Refining a minibinder against a ribonuclease P protein

The binder covered a patch of its target formed by the last helix, the end of another helix and an adjoining loop, with greasy side chains in the middle and charged ones at the rim. The target was the ribonuclease P protein component from Tunicatimonas, and the binder was an 84-residue helical minibinder. All structures and outcomes here were computed, and none came from an assay.

Target sequence: MRKTFPKREKLTHKKQIDTLFREGKSRVLYPIRFIYLPVTGQVCHQALFTVPKRNYKKAVDRNRIKRQMREAYRLHKHLIPYNPSNNVHFLLGYIYIGKQKAAYQQIETKIKESLVRLIEV

Starting binder sequence: QMSAKEAEKMMKYFEEMVKKAGDASSEELFQEFYEKFREFMKSAKNEEMKKRAIDYYIEMNEIFIRNEEEAAKRRKEGEEEEEQ

The predicted pose of the binder on its target:
């Protein structure tokens, strides 16, 4: 079965993004820092992916890394633990903090771990 | 709170559950595994053991997904045979 990342799962609303960065908790799984915030009243999890300009001046590099993170999320988001008790979903933010461009497998491994660790929330 | 002995016992349990799922998975087996995994991740302190448990959880999910895809294929094949 093909795994998708539809528009409704993309975190794009400014107020929600501001809330995520203000109130979310963060964890470093180098080369990724992820920020997470449990929310109610949503129909799905929502994620955003960023690569800071200060670390990568070329847009082509930032866009490649961003695509790699999105691809890993798309393939592995099924690992997000199911919470049957309360209809809770997550706002998720993934920030690439690596000093060098990591291999896809390194990014993939850390995104998988980040998703499973949501069980601790 | 969880002692080192209890954590290692849980690692053996997760390993056994993954082996059982490889032979014959079911929703009941996955739910039992998931509840124990959830309890472990919320109570354990040792990060290395948590990483081991995460690997077992990932493996369990892959087994369960594979078995669901095989079951769906068999249902689709059965429906096509009936229509002929």

At the start, the binder's second helix laid Tyr34, Phe37, Arg38 and Met41 around the target's Ile119. Its third helix set Ile54, Tyr57, Ile58 and Asn61 across the target's Val116 and Leu79. At the rim, binder Glu47 formed salt bridges with target Arg27 and Arg117, and binder Lys50 with target Glu120. Each step made substitutions in the best design so far and was compared with it.

The first step changed Glu82 to Asp. Next to the starting design, the variant was predicted to bind equally well. This residue sat in the binder's tail, where neither acid kept hold of the target, and the substitution was dropped.

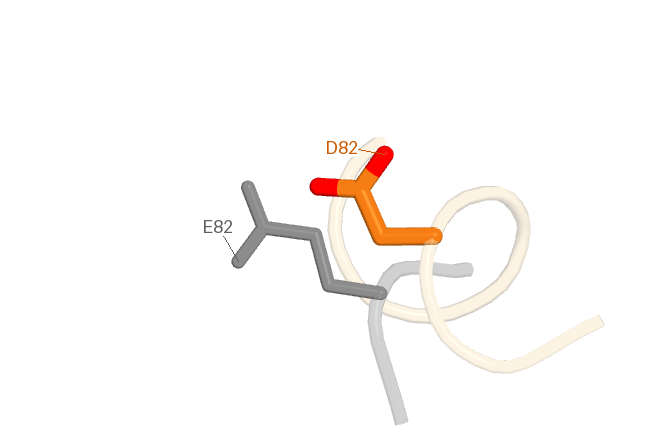
Glu82 to Asp, with the old side chain in gray and the new in orange; target residues, blue in the close-ups, are too distant to appear here. Each close-up shows one of several predicted models, with close polar atoms joined by dashes; a bond that most other predictions lack is treated as absent in the text.

Scoring Tyr34 to Phe with Lys51 to Glu suggested unchanged binding. Phe34 still rested against the target's Pro81 and Ile119 but, lacking a hydroxyl, lost the hydrogen bond to the backbone of target Tyr82. Lys51 had grazed target Glu113 and Arg117, while Glu51 put its negative charge near Glu113. Both apparent costs seemed tolerable, but neither substitution was kept.

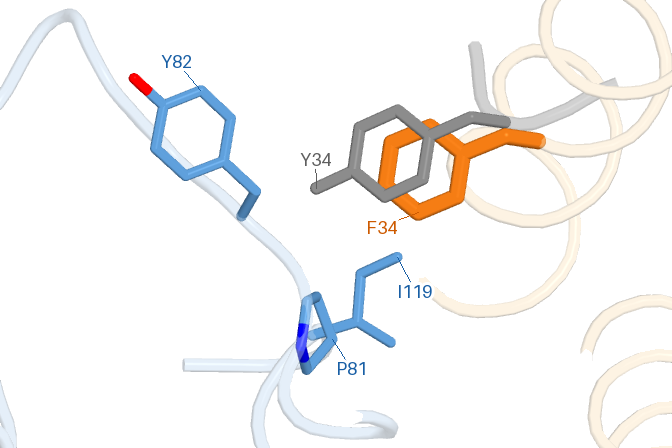
Tyr34 to Phe, with target Pro81, Tyr82 and Ile119.

The Ile58 to Phe mutant looked like a setback for predicted binding. Both side chains met the target's Leu79, Lys112 and Val116, but binder Lys42 lost its hydrogen bond to the backbone of target Val121. The bulkier ring may have nudged the binder out of place, and Ile58 stayed.

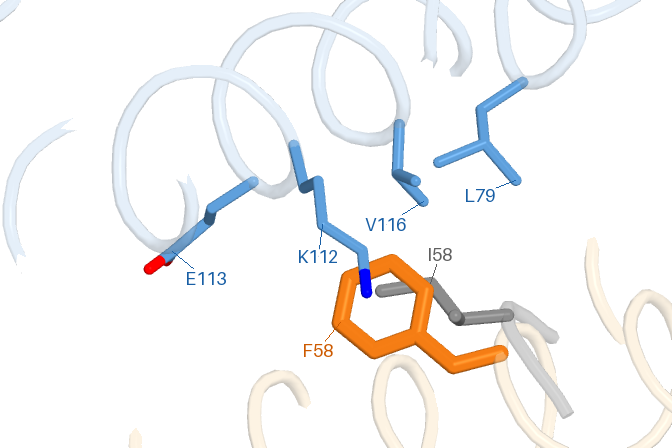
Ile58 to Phe, with target Leu79, Lys112, Glu113 and Val116.

Changing Ile65 to Arg amounted to a predicted upgrade to binding. On the binder's third helix, isoleucine had leaned on the target's His78, whereas arginine lay near the target's Lys3. Neighboring positive charges should repel, so the contacts did not explain the gain. This variant became the best design so far.

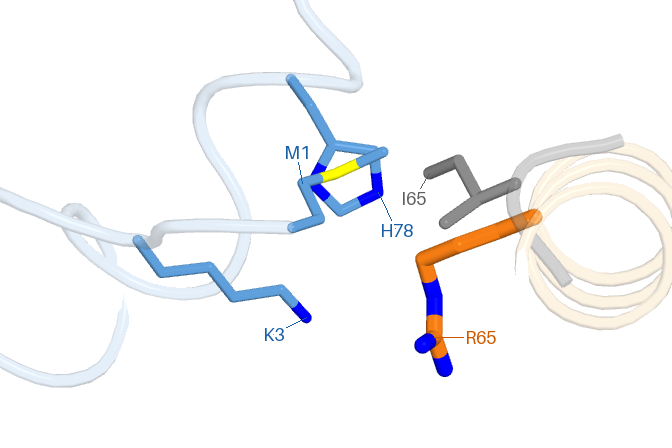
Ile65 to Arg, with target Met1, Lys3 and His78.

All told, the variant with Arg38 to Met, Lys42 to Val, Glu47 to Lys and Arg65 to Glu was expected to bind far more weakly. It could not be placed reliably on the target and was discarded. Reversing the charge of Glu47, the partner of target Arg117, was one plausible cause, and removing Arg38 from target Ile119 was another.

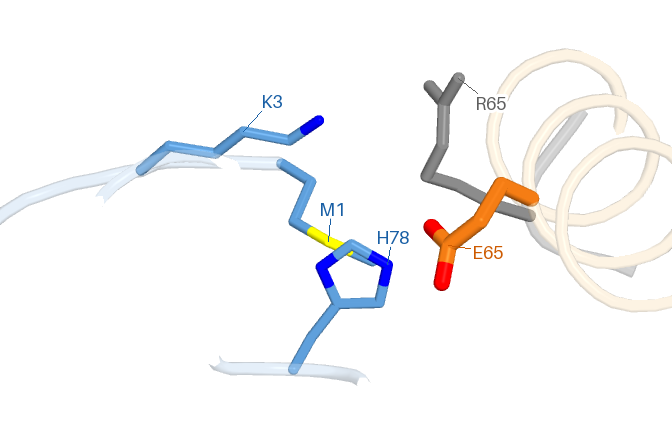
Arg65 to Glu, laid onto the earlier design's pose, with target Met1, Lys3 and His78.

Next to the best design so far, the variant with Glu47 to Asp and Lys50 to His was predicted to bind worse. Asp47 preserved the salt bridge to target Arg117, but His50, shorter than lysine and mostly uncharged, only brushed Arg117 and Glu120. The lost bridge to target Glu120 was the likelier cost, though neither substitution was tried alone. Both were dropped.

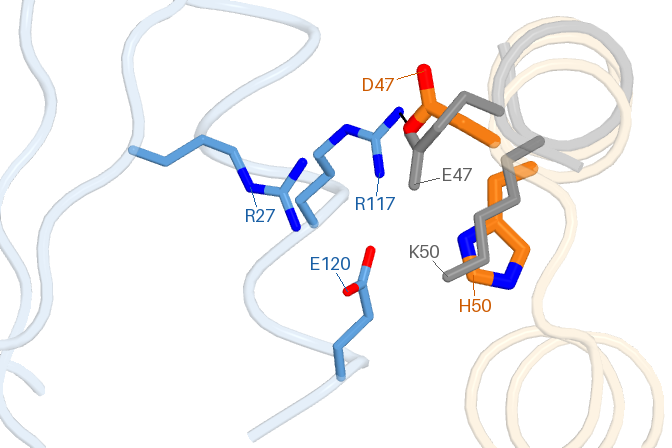
Glu47 to Asp and Lys50 to His, with target Arg27, Arg117 and Glu120.

Scoring Asp55 to Lys with Glu81 to Pro suggested better binding. Neither position, one in the binder's third helix and one in its tail, had a lasting contact with the target before or after. Binder Lys51 no longer sat near the similarly charged target Lys110, but that had also happened in the previous step, so the gain remained unexplained. Both substitutions were carried forward.

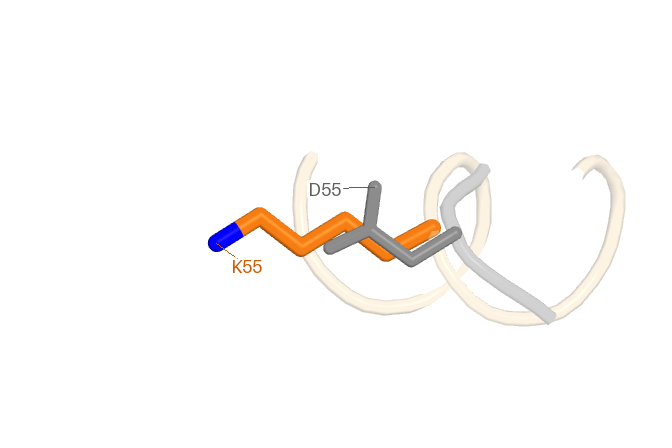
Asp55 to Lys, with no target residue near enough to draw.

The Phe37 to His mutant looked like a step backward in the predictions. Phenylalanine had pressed against the target's Val116 and Ile119, and histidine hardly reached them. A smaller, more polar ring probably covered these hydrophobic side chains poorly, so Phe37 stayed.

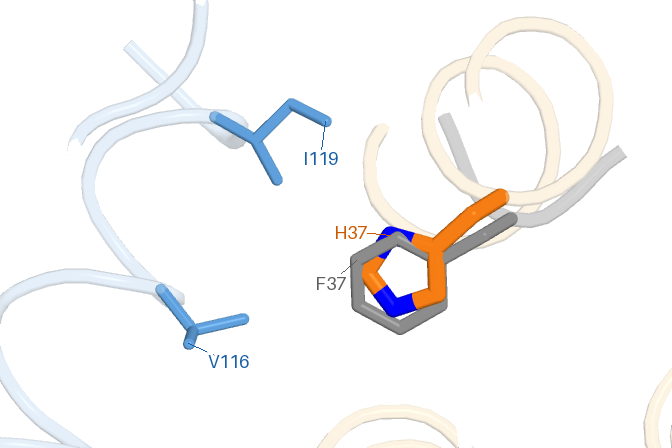
Phe37 to His, with target Val116 and Ile119.

Together, Tyr34 to Ile, Met41 to Asn, Ile54 to Trp and Asn61 to Gln were a severe downgrade to predicted binding. No dependable complex emerged, and the set was discarded. The original residues had spanned the target's Ile119, Val116 and Leu79. Polar Asn41 may have left hydrophobic surface uncovered, or Trp54 may have crowded it.

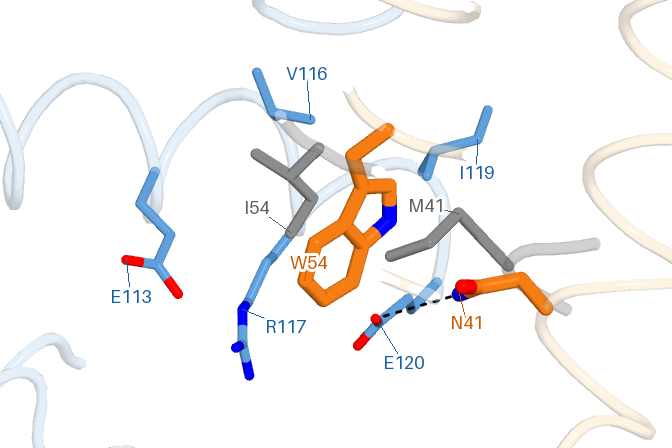
Ile54 to Trp and Met41 to Asn, with target Glu113, Val116, Arg117, Ile119 and Glu120.

All told, the variant with Ile54 to Val and Glu82 to Asp was expected to bind no differently. Valine kept isoleucine's contacts with target Val116 and Arg117 and added Glu113, while binder Met41 and Lys50 settled against Arg117. Asp82 stayed clear of the target. The added contacts brought no evident benefit, and the pair was set aside.

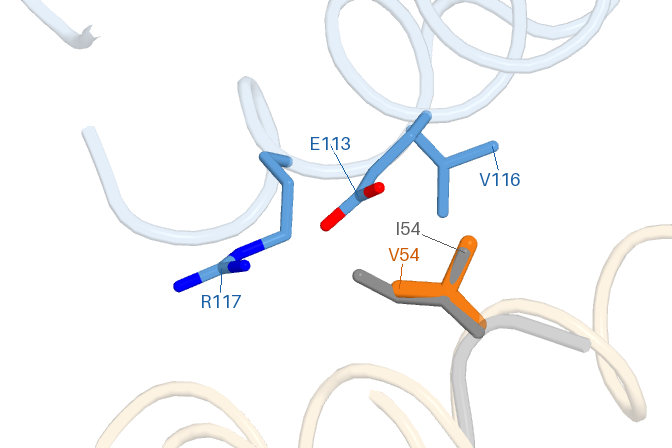
Ile54 to Val, with target Glu113, Val116 and Arg117.

The next step combined Ser43 to Ala, Lys51 to Asp, Ile54 to Val and Glu69 to Arg. Against the best design so far, it was predicted to bind about equally well. Asp51 gained a salt bridge to target Arg117, Val54 sat as in the previous step, and position 43 remained off the interface. However, Arg69 gave up glutamate's contact with target Met1, and binder Tyr34 lost its hydrogen bond. Gains and losses may have canceled, and nothing was kept.

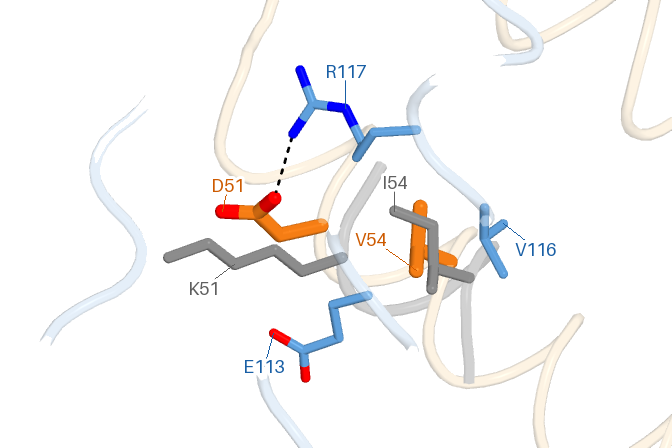
Ile54 to Val and Lys51 to Asp, with target Glu113, Val116 and Arg117.

Scoring Ile54 to Val alone suggested unchanged binding. Valine again met the target's Glu113, Val116 and Arg117. The site apparently accepted either branched hydrophobic side chain, and Ile54 was left in place.

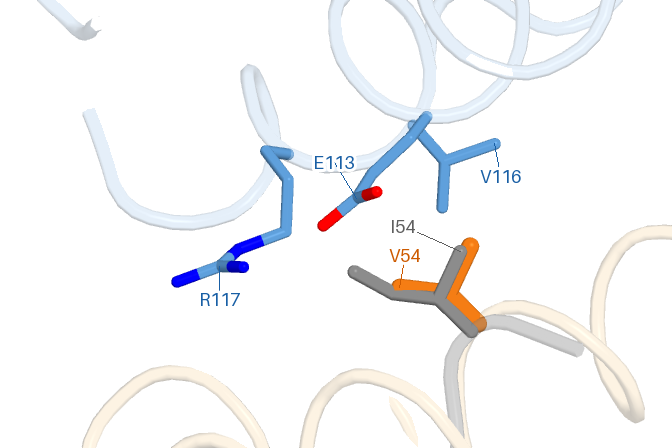
Ile54 to Val by itself, with target Glu113, Val116 and Arg117.

The mutant with Glu27 to Gln, Tyr34 to His, Ile54 to Val and Glu82 to Asp looked like an improvement in predicted binding. His34 kept the hydrogen bond to the backbone of target Tyr82 and rested on target Pro81 instead of Ile119. Val54 made its familiar contacts, while Gln27 and Asp82 stayed off the target. Since Val54 with Asp82 had been neutral, the gain probably involved His34, Gln27 or the combination. All four were carried forward.

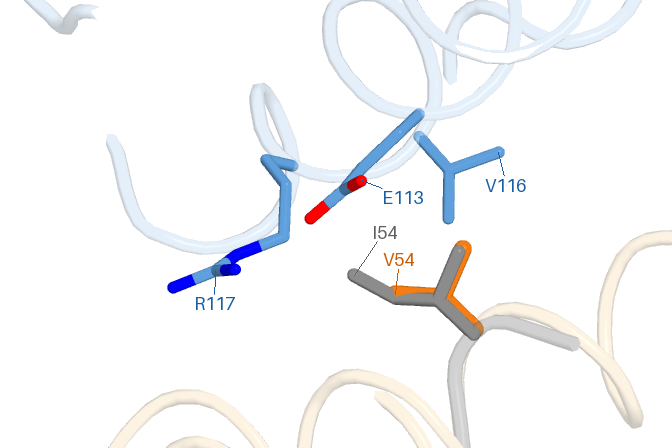
Ile54 to Val, one of this step's substitutions, with target Glu113, Val116 and Arg117.

Lys50 to Arg amounted to a predicted downgrade to binding. Like lysine, arginine bridged to target Glu120 while lying near target Arg117, but binder Val54 lost touch with Arg117. The larger charged group may have fitted this spot less well, and Lys50 stayed.

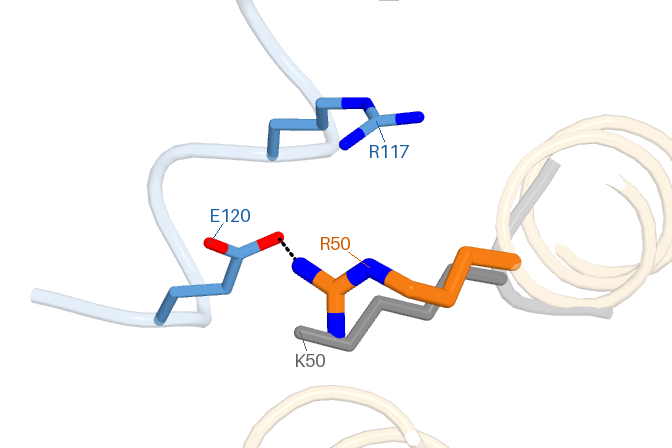
Lys50 to Arg, with target Arg117 and Glu120.

All told, the Glu28 to Ala variant was expected to bind no differently. Neither side chain engaged the target from this position on the binder's second helix, and the substitution was dropped.

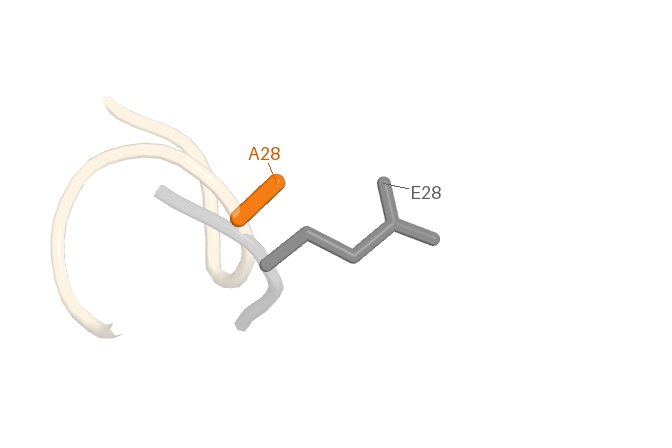
Glu28 to Ala, with no target residue within drawing range.

Next to the best design so far, the Arg38 to Gln variant was predicted to bind far worse. Both side chains lay against target Ile119, so the contacts did not account for the loss. Arginine's length or charge may have mattered beside the neighboring target loop, and it was retained.

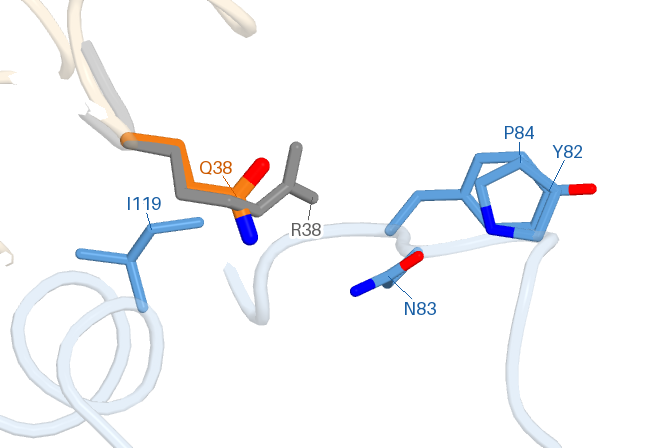
Arg38 to Gln, with target Tyr82, Asn83, Pro84 and Ile119.

Scoring Lys50 to Arg, Val54 to Arg, Tyr57 to Met and Arg65 to Tyr suggested much poorer binding. The binder shifted: Arg54 took over the bridge to target Glu120 from position 50, Met57 left target Val116 for Tyr82 and Ile119, and Tyr65 hydrogen-bonded to the backbone of target Ile80. Binder Phe37 came off target Val116, and binder Met41 off target Arg117 and Ile119. The new contacts apparently could not replace that central packing, and the set was rejected.

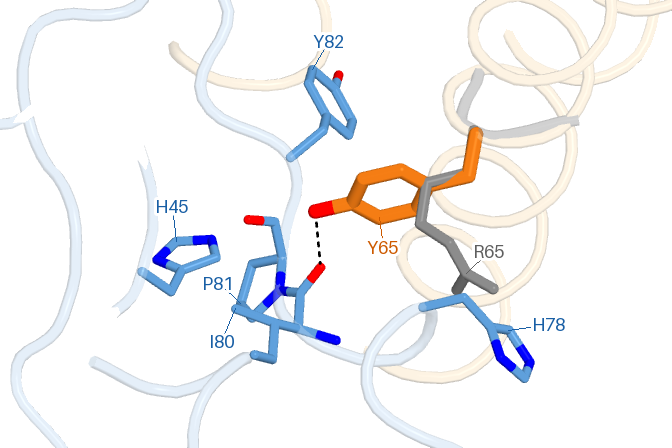
Arg65 to Tyr, with the old binder laid onto the new pose, beside target His78, Ile80, Pro81 and Tyr82.

The mutant with His34 to Leu, Glu47 to Leu, Lys51 to Arg and Ile58 to Leu looked like a large step backward in the predictions. Its position on the target was uncertain, and it was discarded. Leucine could supply neither His34's hydrogen bond to target Tyr82 nor Glu47's bridge to target Arg117, and at position 58 it might have fitted differently against target Leu79 and Val116. No single cause was isolated.

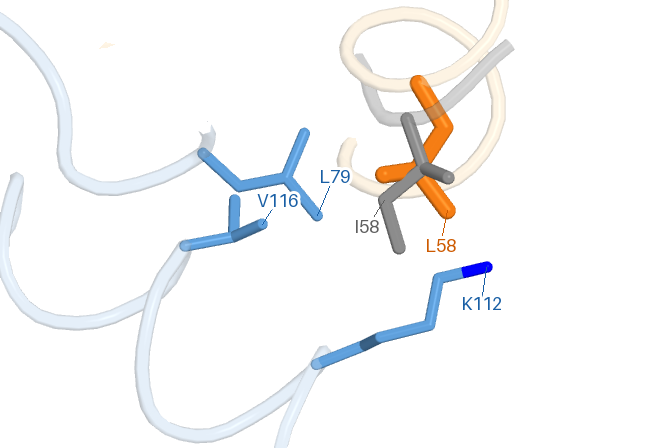
Ile58 to Leu, with target Leu79, Lys112 and Val116.

Together, Arg38 to Lys, Tyr57 to Lys, Asn61 to Lys and Arg65 to Ala were a steep downgrade to predicted binding. The lysines still touched the target's Ile119, Val116 and Leu79, respectively, but Ala65 no longer reached target His78, and binder His34 lost its hydrogen bond. Placing new charges on hydrophobic surface may have been costly, as may losing Arg38. None was kept.

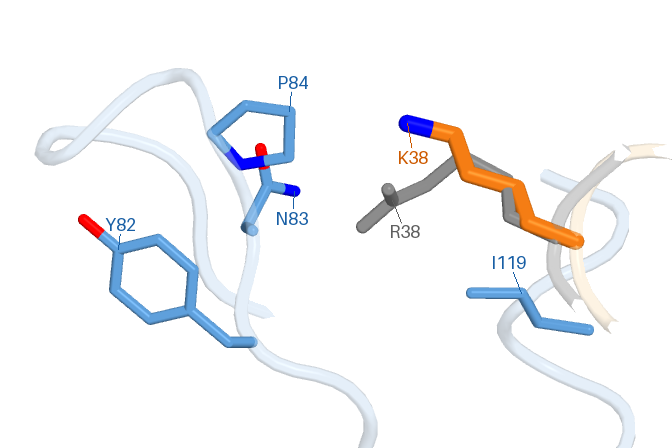
Arg38 to Lys, with target Tyr82, Asn83, Pro84 and Ile119.

The best design overall therefore carried Glu27 to Gln, Tyr34 to His, Ile54 to Val, Asp55 to Lys, Ile65 to Arg, Glu81 to Pro and Glu82 to Asp. It was predicted to bind far better than the starting design, with a confidently modelled interface.

Final binder sequence: QMSAKEAEKMMKYFEEMVKKAGDASSQELFQEFHEKFREFMKSAKNEEMKKRAVKYYIEMNEIFRRNEEEAAKRRKEGEEPDEQ

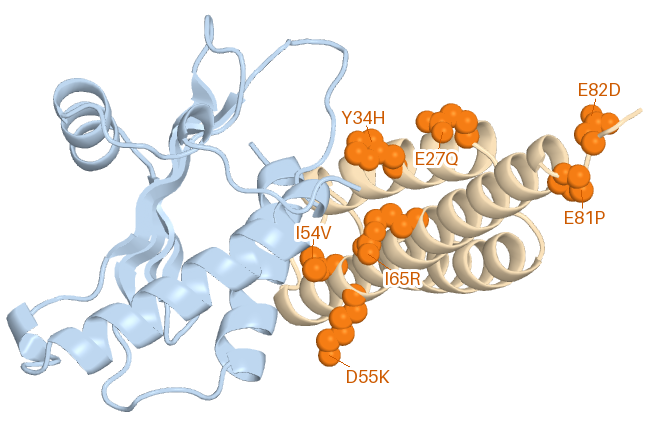
The whole final complex, with the target in pale blue, the binder in pale orange and the side chains that differ from the start as orange spheres.

For this target, the predictions favored hydrophobic cover over its Leu79, Val116 and Ile119, supplied by the binder's Phe37, Met41, Tyr57, Ile58 and either valine or isoleucine at 54, with Asn61 alongside. At the rim, they favored Arg38 against target Ile119, Glu47 paired with target Arg117, Lys50 paired with target Glu120, and Arg65 near target His78. Binder position 34 accepted several aromatic rings, with histidine in the best design. They disfavored a more polar ring at 37, extra bulk at 58, glutamine at 38, arginine at 50, and sets of substitutions that put new charges in the hydrophobic center or removed the acid at 47.